The target is a DUF4871 domain-containing protein from Streptosporangiales. Its binding site combines a patch of strands with several loops, and the binder is a helical miniprotein of 94 residues.

Target sequence: MAVISFHPPFLGVRLMRSRHVMVAATLLLSAACMNDSSPTRPQPTQAAVDSVTTAPCEFRAVKGEPPSWARTGFTPGVEMHYASSSRGDMLAILFGYPLYSPPLPGRGNKILWRSRAPLIPSEPLRIEARLNGVGAPTRITVEGGPGPSAVDLPSPGCWRLDLAWSSHTDSIDLEFVSR

Starting binder: LRAYLRQMKFKNPKELVKGLIEAFDKFVDIDDGDDPFFSIAEAVEKYSKDPKIKKLYKKLLKEMNSQGLDKLDDKAIKKIVRKFLRELKEVMKQ

Predicted complex (target, then binder):
């Protein structure tokens, strides 16, 4: 079954929102040969990976002056609520705090996303948010890359946001409270 | 507006000011959910070393931050940024 167990999701093609997929046939040429074993049985020596997948969702926000690399547009001494990503490569500056689900009338859940890592111009920030880090994601795209956005999620609770932008990945936990 | 400004390279202060005005005029009413202040600020801080632009930019920062960045609505933000761009245009005429 080597040839059959292919594709994507792969996708190879990134066809979902890819531009310039004029060479779709080229992507099809990347057929893979698979051995006869199924990937459904992980090796017993992966216990360390399993412990990482059980980390609890934990929201940590501070009120203070954002880090110096995230201060474009701020005057010295201005304090905002913000949360840092797990790797430290993204900052979520919260213009409304706490965040609400559903959002408050007249005050949205505006977040200013600030990247510590270099950007590829105009590549979007893609967010996959999972309640308590599990299950089907709610997907949000911040067009043009890290910047101001509305971040509204369908229920209250602690959400793990998996972030992808400019060839970087990170994660951040945000809590949305009920009204 | 953010995507457009991030793709540009500005070689001198006059090109920067012209590019900011053109981008704002083209996109400000199309991208209702976008905050033009942070995109403009990013471009000015990245490219401007001109003292006249820096002075006006500091005035813009004071005005935006003194009103509370988390308290300004979209209309107020657009108005303040529009004023800044008009002042930049006047300063760069000379």
């Amino acid at each position: 079954m080597a040839v059959i167990s292919f594709h994507p999701p792969f996708l190879g093609v990134r066809l979902m929102r890819s531009r310039h997929v004029m060479v779709a046939a080229t992507l099809l040429l990347s057929a893979a040969c698979m051995n006869d074993s199924s990937p459904t049985r992980p090796q017993p020596t992966q216990a360390a990976v399993d412990s990482v997948t059980t980390a609890p969702c934990e929201f940590r926000a501070v009120k203070g002056e954002p880090p110096s690399w995230a201060r474009t547009g701020f005057t010295p001494g201005v304090e905002m609520h913000y949360a840092s990503s797990s790797r430290g490569d993204m900052l979520a500056i919260l213009f409304g705090y706490p965040l609400y689900s559903p959002p408050l009338p007249g005050r949205g859940n505006k977040i200013l996303w600030r990247s510590r890592a270099p950007l590829i111009p105009s590549e979007p920030l893609r967010i996959e948010a999972r309640l308590n880090g599990v299950g089907a994601p709610t997907r949000i795209t911040v067009e043009g890359g890290p910047g101001p956005s509305a971040v509204d999620l369908p229920s209250p609770g602690c959400w793990r946001l998996d972030l992808a932008w400019s060839s970087h990945t990170d994660s951040i936990d945000l809590e949305f409270v009920s009204r | 507006l953010r995507a457009y400004l991030r793709q540009m390279k500005f070689k001198n202060p006059k090109e920067l000011v012209k590019g900011l005005i053109e981008a704002f005029d083209k996109f400000v009413d199309i991208d209702d959910g976008d905050d033009p202040f942070f995109s403009i600020a990013e471009a000015v801080e990245k490219y401007s070393k001109d003292p006249k632009i820096k002075k006006l930019y500091k005035k813009l920062l004071k005005e935006m931050n003194s009103q509370g960045l988390d308290k300004l609505d979209d209309k107020a933000i657009k108005k303040i940024v529009r004023k800044f761009l008009r002042e930049l245009k006047e300063v760069m005429k000379q």

On the target, Phe74, Phe95, Leu112 and Pro148 form a hydrophobic patch near Lys110. The target loops Thr72–Thr75 and Glu143–Gly147 offer backbone groups for hydrogen bonds, and another loop presents Pro121 and Ser122. All structures and changes in binding described here are computed predictions, unconfirmed by measurement. Each mutant is made from, and compared with, the best binder so far, called the working design.

Relative to the starting binder, p.Arg6Lys, p.Gln7Arg, p.Phe38Gln and p.Lys62His make a far poorer predicted binder. The mutant cannot be placed reliably on the target. Binder Phe38 originally covers the hydrophobic patch, and Arg6 hydrogen-bonds to the backbone of target Gly144 and Pro146. Polar glutamine and shorter lysine may serve these roles badly, though their effects cannot be separated.

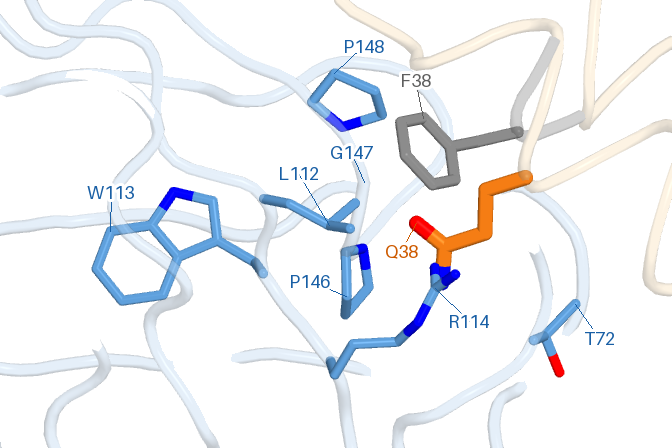
p.Phe38Gln overlaid on the earlier pose, with the old side chain gray, the new one orange, and target residues including Leu112 and Pro148 blue. Each close-up shows one of several predicted models, with close polar atoms joined by dashes; some don't hold up in repeat predictions, and the text doesn't count them.

With p.Asp35Trp, p.Ala41His and p.Asn65Tyr, the predicted binding outlook is strongly negative. No dependable complex emerges. Tryptophan cannot reproduce the salt bridge from binder Asp35 to target Lys110, and the other new rings may crowd the target loop around Gly73.

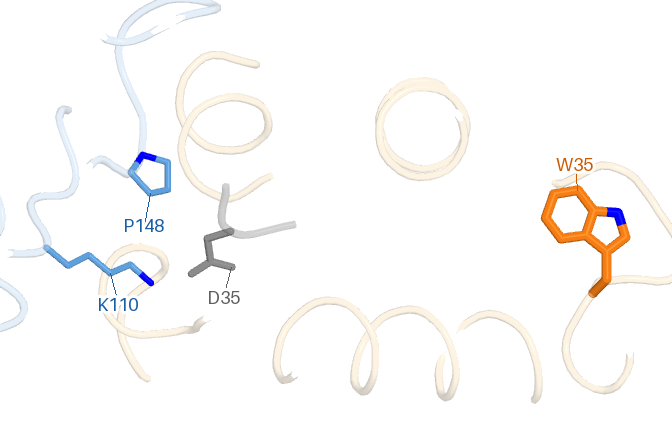
p.Asp35Trp overlaid on the earlier pose, beside target Lys110 and Pro148.

Consider p.Arg2Lys, p.Gln7Gly and p.Glu45Ala, which together worsen predicted binding. Binder Arg2 hydrogen-bonds to the backbone of target Glu143 and Gly145, whereas lysine, lacking arginine's branched tip, keeps only the bond to Glu143. Glycine gives up the hydrogen bond to target Ser122, and alanine those to target Thr72 and Gly73. These polar losses probably add up.

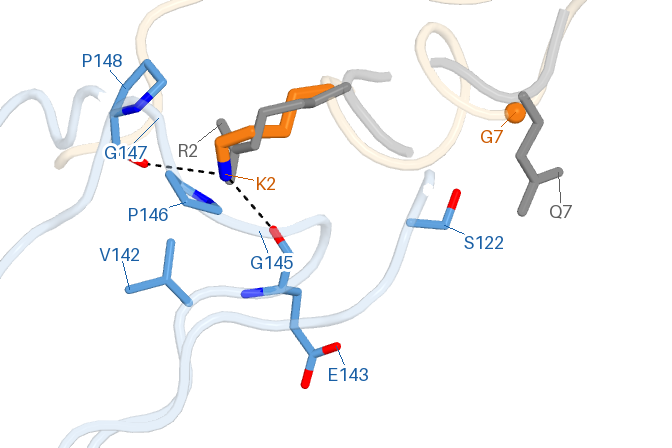
p.Arg2Lys and p.Gln7Gly with target Ser122, Glu143 and Gly145.

For the mutant carrying p.Arg6Ile, p.Phe38Tyr, p.Ala41Met and p.Glu42Lys, computed binding strength shrinks sharply. Its position on the target becomes uncertain. Isoleucine cannot supply the side-chain hydrogen bonds of binder Arg6, and tyrosine may bring an unsatisfied hydroxyl into the hydrophobic patch.

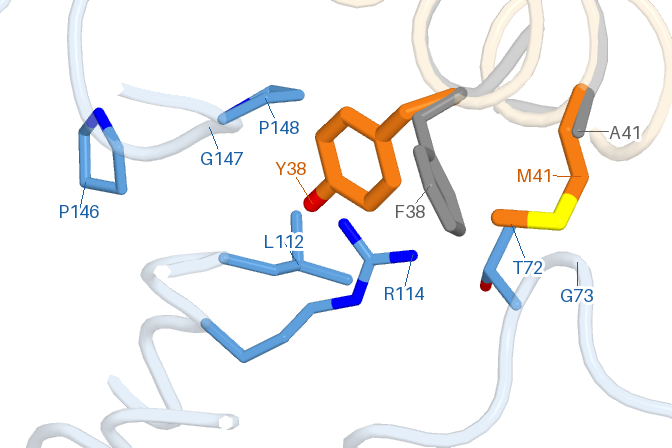
p.Phe38Tyr and p.Ala41Met overlaid on the earlier pose, near target Thr72, Gly73 and Leu112.

Relative to the working design, p.Gln7Leu, p.Phe37Asn, p.Ala41His and p.Asn65Tyr make a much poorer predicted binder. No trustworthy binding mode is found. Binder Phe37 normally rests against target Gly73, while binder Asn65 bonds to the backbone of target Gly73 and Thr75, so the fit around this loop plausibly suffers.

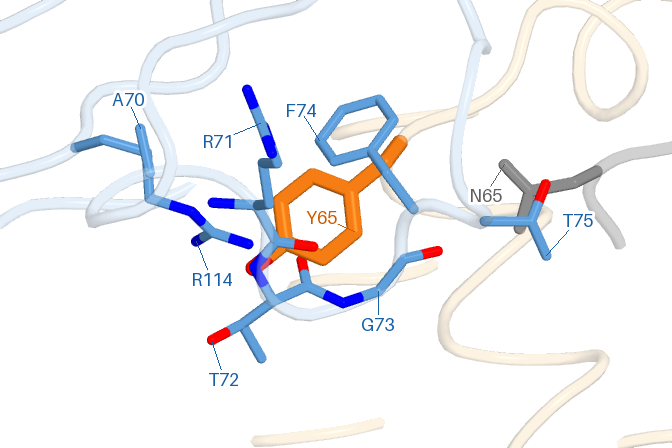
p.Asn65Tyr overlaid on the earlier pose, beside target Gly73, Phe74 and Thr75.

With p.Asp35Thr, p.Ala41Ile and p.Glu42Arg, the computed outlook is strongly negative. The complex is again unresolved. Threonine removes the charge facing target Lys110. Binder Ala41 and Glu42 only graze target Thr72, but light contact need not mean there is room for larger side chains.

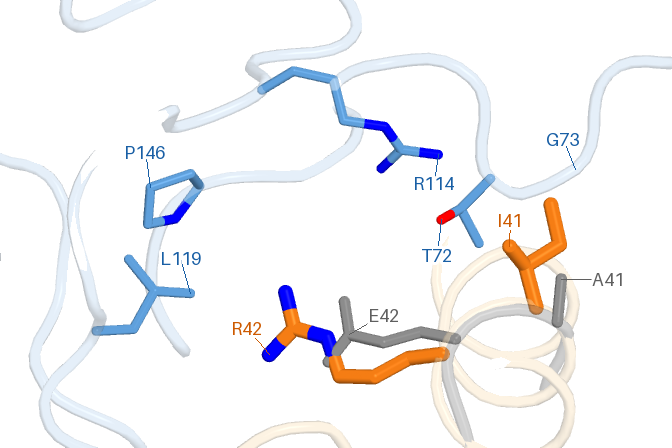
p.Glu42Arg and p.Ala41Ile overlaid on the earlier pose, near target Thr72, Gly73 and Arg114.

Consider p.Gln7Glu, p.Leu61Phe, p.Asn65Arg and p.Asp70Ile, which greatly worsen modelled binding. Glutamate keeps the bond to target Ser122, and phenylalanine reaches target Phe74. However, the binder shifts, its Arg65 and Ile70 make no lasting contact, and its Glu45 loses the bond to target Gly73. Extra hydrophobic contact apparently does not offset these losses.

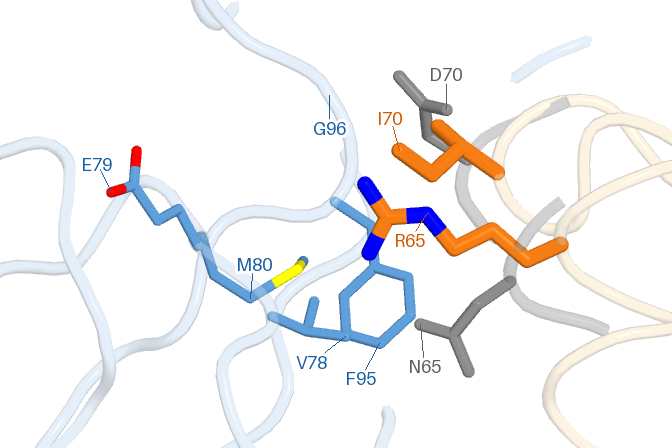
p.Asn65Arg and p.Asp70Ile near target Val78, Met80 and Phe95, with the old binder overlaid on the new pose.

For the mutant carrying p.Glu45Tyr, p.Tyr57Ser and p.Asn65Asp, predicted binding strength falls steeply. No convincing placement remains. Binder Glu45 and Asn65 both hydrogen-bond to the backbone of target Gly73, and replacing them together may release that loop.

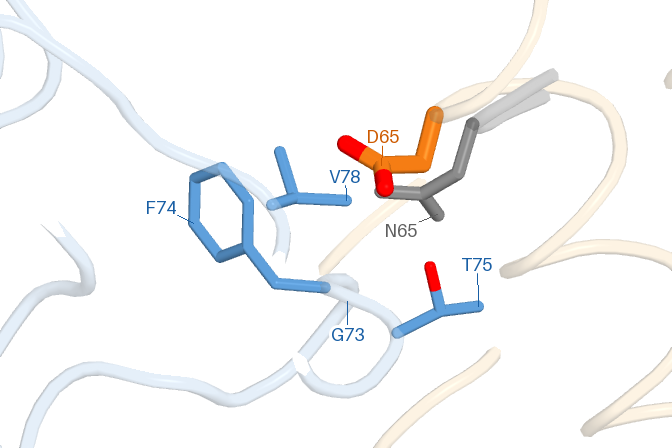
p.Asn65Asp overlaid on the earlier pose, beside target Gly73, Phe74 and Thr75.

Relative to the working design, p.Lys18Glu, p.Ile30Lys and p.Ser48Ala make a better predicted binder. None of these positions steadily touches the target before or after, so contacts do not explain the gain. All three mutations enter the working design.

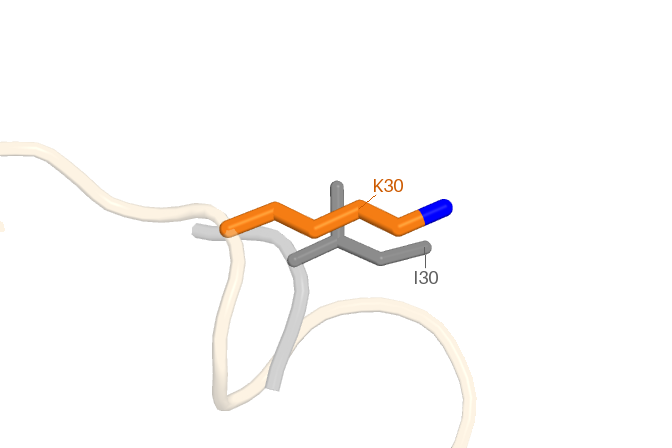
p.Ile30Lys, with no target residue near enough to be drawn.

With p.Leu61Val, p.Asn65Asp and p.Asp70Glu, the predicted outlook is about neutral. Valine trades contact with target Gly73 for Phe74 and Thr75. Aspartate loses asparagine's backbone bonds but still hydrogen-bonds to target Thr75, and glutamate stays against target Phe95. Binder Asp65 is therefore tolerable in this setting, where Glu45 is intact. The working design stays as it is.

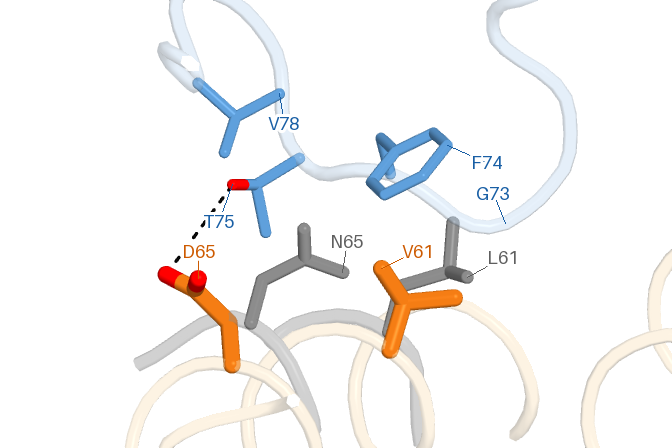
p.Asn65Asp and p.Leu61Val with target Gly73, Phe74, Thr75 and Val78.

Consider p.Ala3Ile, p.Arg6Ile, p.Asp35Glu and p.Leu61Lys, which weaken predicted binding. The isoleucines touch target Glu143 and Gly144, and lysine lies along target Gly73 to Thr75. Yet the backbone bonds made by binder Arg6 disappear, as does the salt bridge to target Lys110. The new contacts seem a poor exchange for these specific polar interactions.

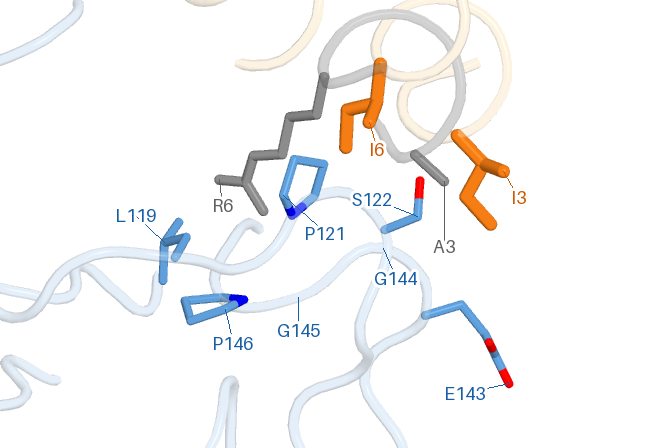
p.Arg6Ile and p.Ala3Ile with target Pro121, Ser122, Glu143 and Gly144.

For the mutant carrying p.Gln7Lys, p.Ala23Gly, p.Lys54Leu and p.Lys89Ala, computed binding strength grows. Binder Lys7 leans on target Ser122 without glutamine's hydrogen bond, suggesting that this bond is dispensable, and binder Arg2 gains contact with target Gly144. The other three positions make no steady target contact, and no single mutation can take the credit. All four are carried forward.

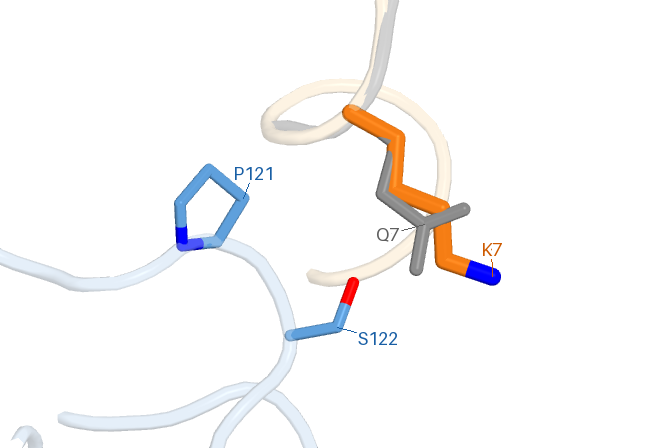
p.Gln7Lys beside target Pro121 and Ser122.

Relative to this working design, p.Asp35Glu, p.Val81Thr and p.Lys93Glu make a poorer predicted binder. Only binder position 35 is at the interface. Glutamate preserves its charge yet again fails to pair with target Lys110, suggesting that side-chain length matters. Binder Asn65 also loses its bond to the backbone of target Thr75, and the two other mutations may contribute.

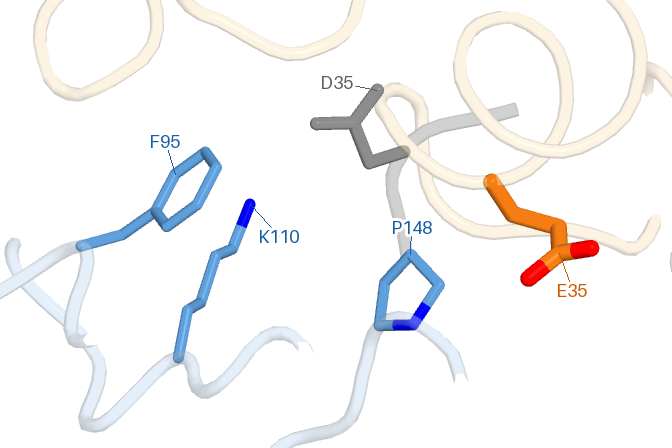
p.Asp35Glu with target Phe95, Lys110 and Pro148.

With p.Arg2Asn, p.Asp35Trp, p.Leu69His and p.Asp70Gln, the modelled outlook is negative. The short asparagine merely brushes the loop that arginine bonded to, and histidine abandons target Phe74 and Phe95, while glutamine preserves the existing contacts. Tryptophan touches target Pro148 but forfeits the salt bridge. Binder Asp74 pairs with target Lys110 instead, apparently without making up for the losses.

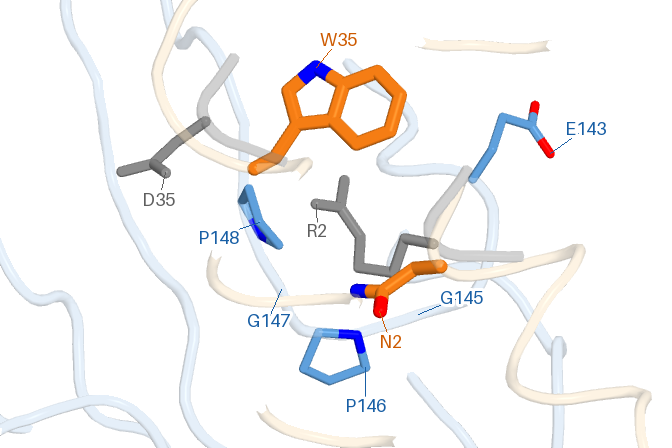
p.Arg2Asn and p.Asp35Trp near target Glu143, Gly145 and Pro148, with the old binder overlaid on the new pose.

Consider p.Lys7Arg, p.Glu45Lys, p.Tyr57Arg and p.Leu61Tyr, which are expected to worsen binding. Binder Arg7 still meets target Ser122, and binder Arg57 loses a marginal contact. Lysine bonds to target Thr72 instead of Gly73, while tyrosine picks up a bond to the Gly73 backbone. These exchanges look fairly even and do not clearly explain the decline.

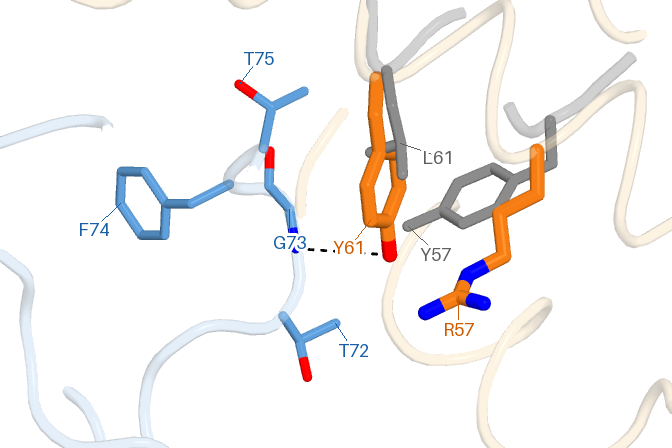
p.Leu61Tyr and p.Tyr57Arg beside target Thr72 to Thr75.

For the mutant carrying p.Ala41Leu, p.Glu45Ser and p.Asp70Trp, predicted binding strength drops sharply. No reliable arrangement is found. Leucine may crowd target Thr72 and Gly73, serine may be too short to reach them, and tryptophan adds bulk where aspartate met target Met80 and Phe95.

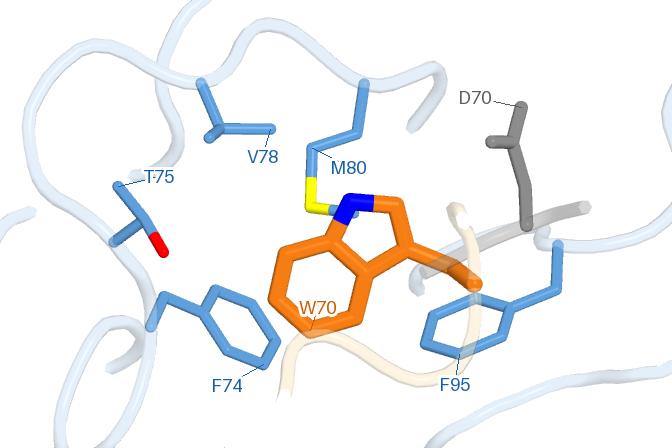
p.Asp70Trp with target Phe74, Met80 and Phe95.

Relative to the working design, p.Phe38Lys, p.Ala41Leu and p.Leu69Glu make a far poorer predicted binder. The mutant has no well-defined seat on the target. Binder Phe38 and Leu69 both cover target Phe74 and Phe95, and burying charged replacements against those rings is probably costly.

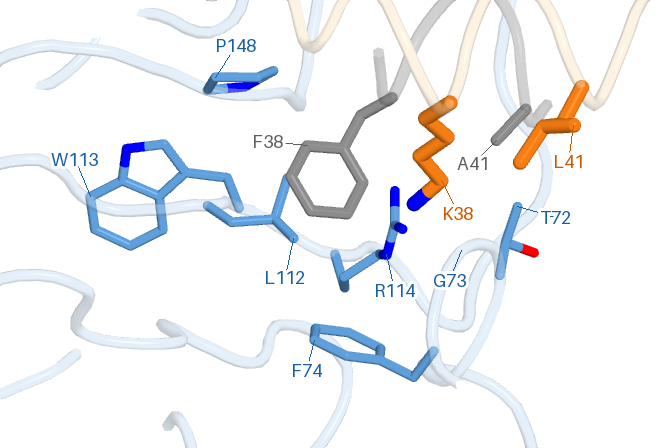
p.Phe38Lys and p.Ala41Leu overlaid on the earlier pose, near target Gly73, Phe74 and Leu112.

The best design overall carries p.Gln7Lys, p.Lys18Glu, p.Ala23Gly, p.Ile30Lys, p.Ser48Ala, p.Lys54Leu and p.Lys89Ala. It is predicted to bind better than the starting binder, with a confidently modelled interface, although position 7 is the only mutated site touching the target.

Final binder: LRAYLRKMKFKNPKELVEGLIEGFDKFVDKDDGDDPFFSIAEAVEKYAKDPKILKLYKKLLKEMNSQGLDKLDDKAIKKIVRKFLRELAEVMKQ

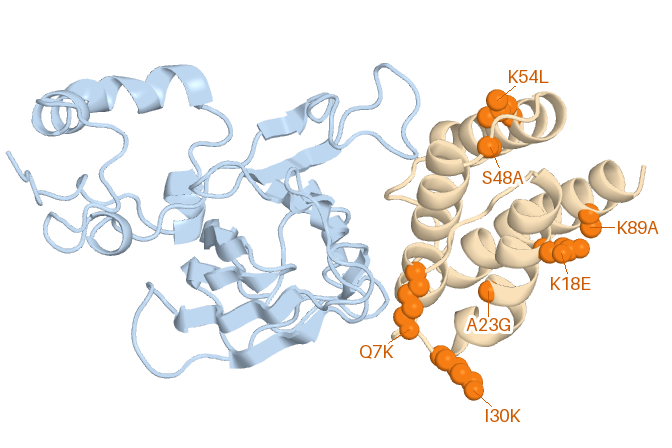
The final complex, with the target pale blue, the binder pale orange and side chains that differ from the start as orange spheres.

Against this target, the predictions favor a hydrophobic center surrounded by well-placed polar groups. Binder Phe38 and Leu69 cover the hydrophobic patch, and the short, acidic Asp35 pairs with target Lys110. Arginines at binder positions 2 and 6 hydrogen-bond to the backbone of target Glu143 to Pro146. Binder Glu45 and Asn65 bond to the target loop around Gly73, supported by nonpolar binder residues Phe37 and Leu61 and a small Ala41.

The predictions accept lysine at binder position 7 and the conservative combination of Val61, Asp65 and Glu70. They disfavor polar or charged replacements at binder positions 38 and 69, larger residues at 41 or 65, and replacement of Arg2, Arg6, Glu45 or Asp35, the last even by glutamate. Because mutations come in groups, these preferences remain inferences. Both predicted gains preserve the central contacts and mostly change residues outside the interface.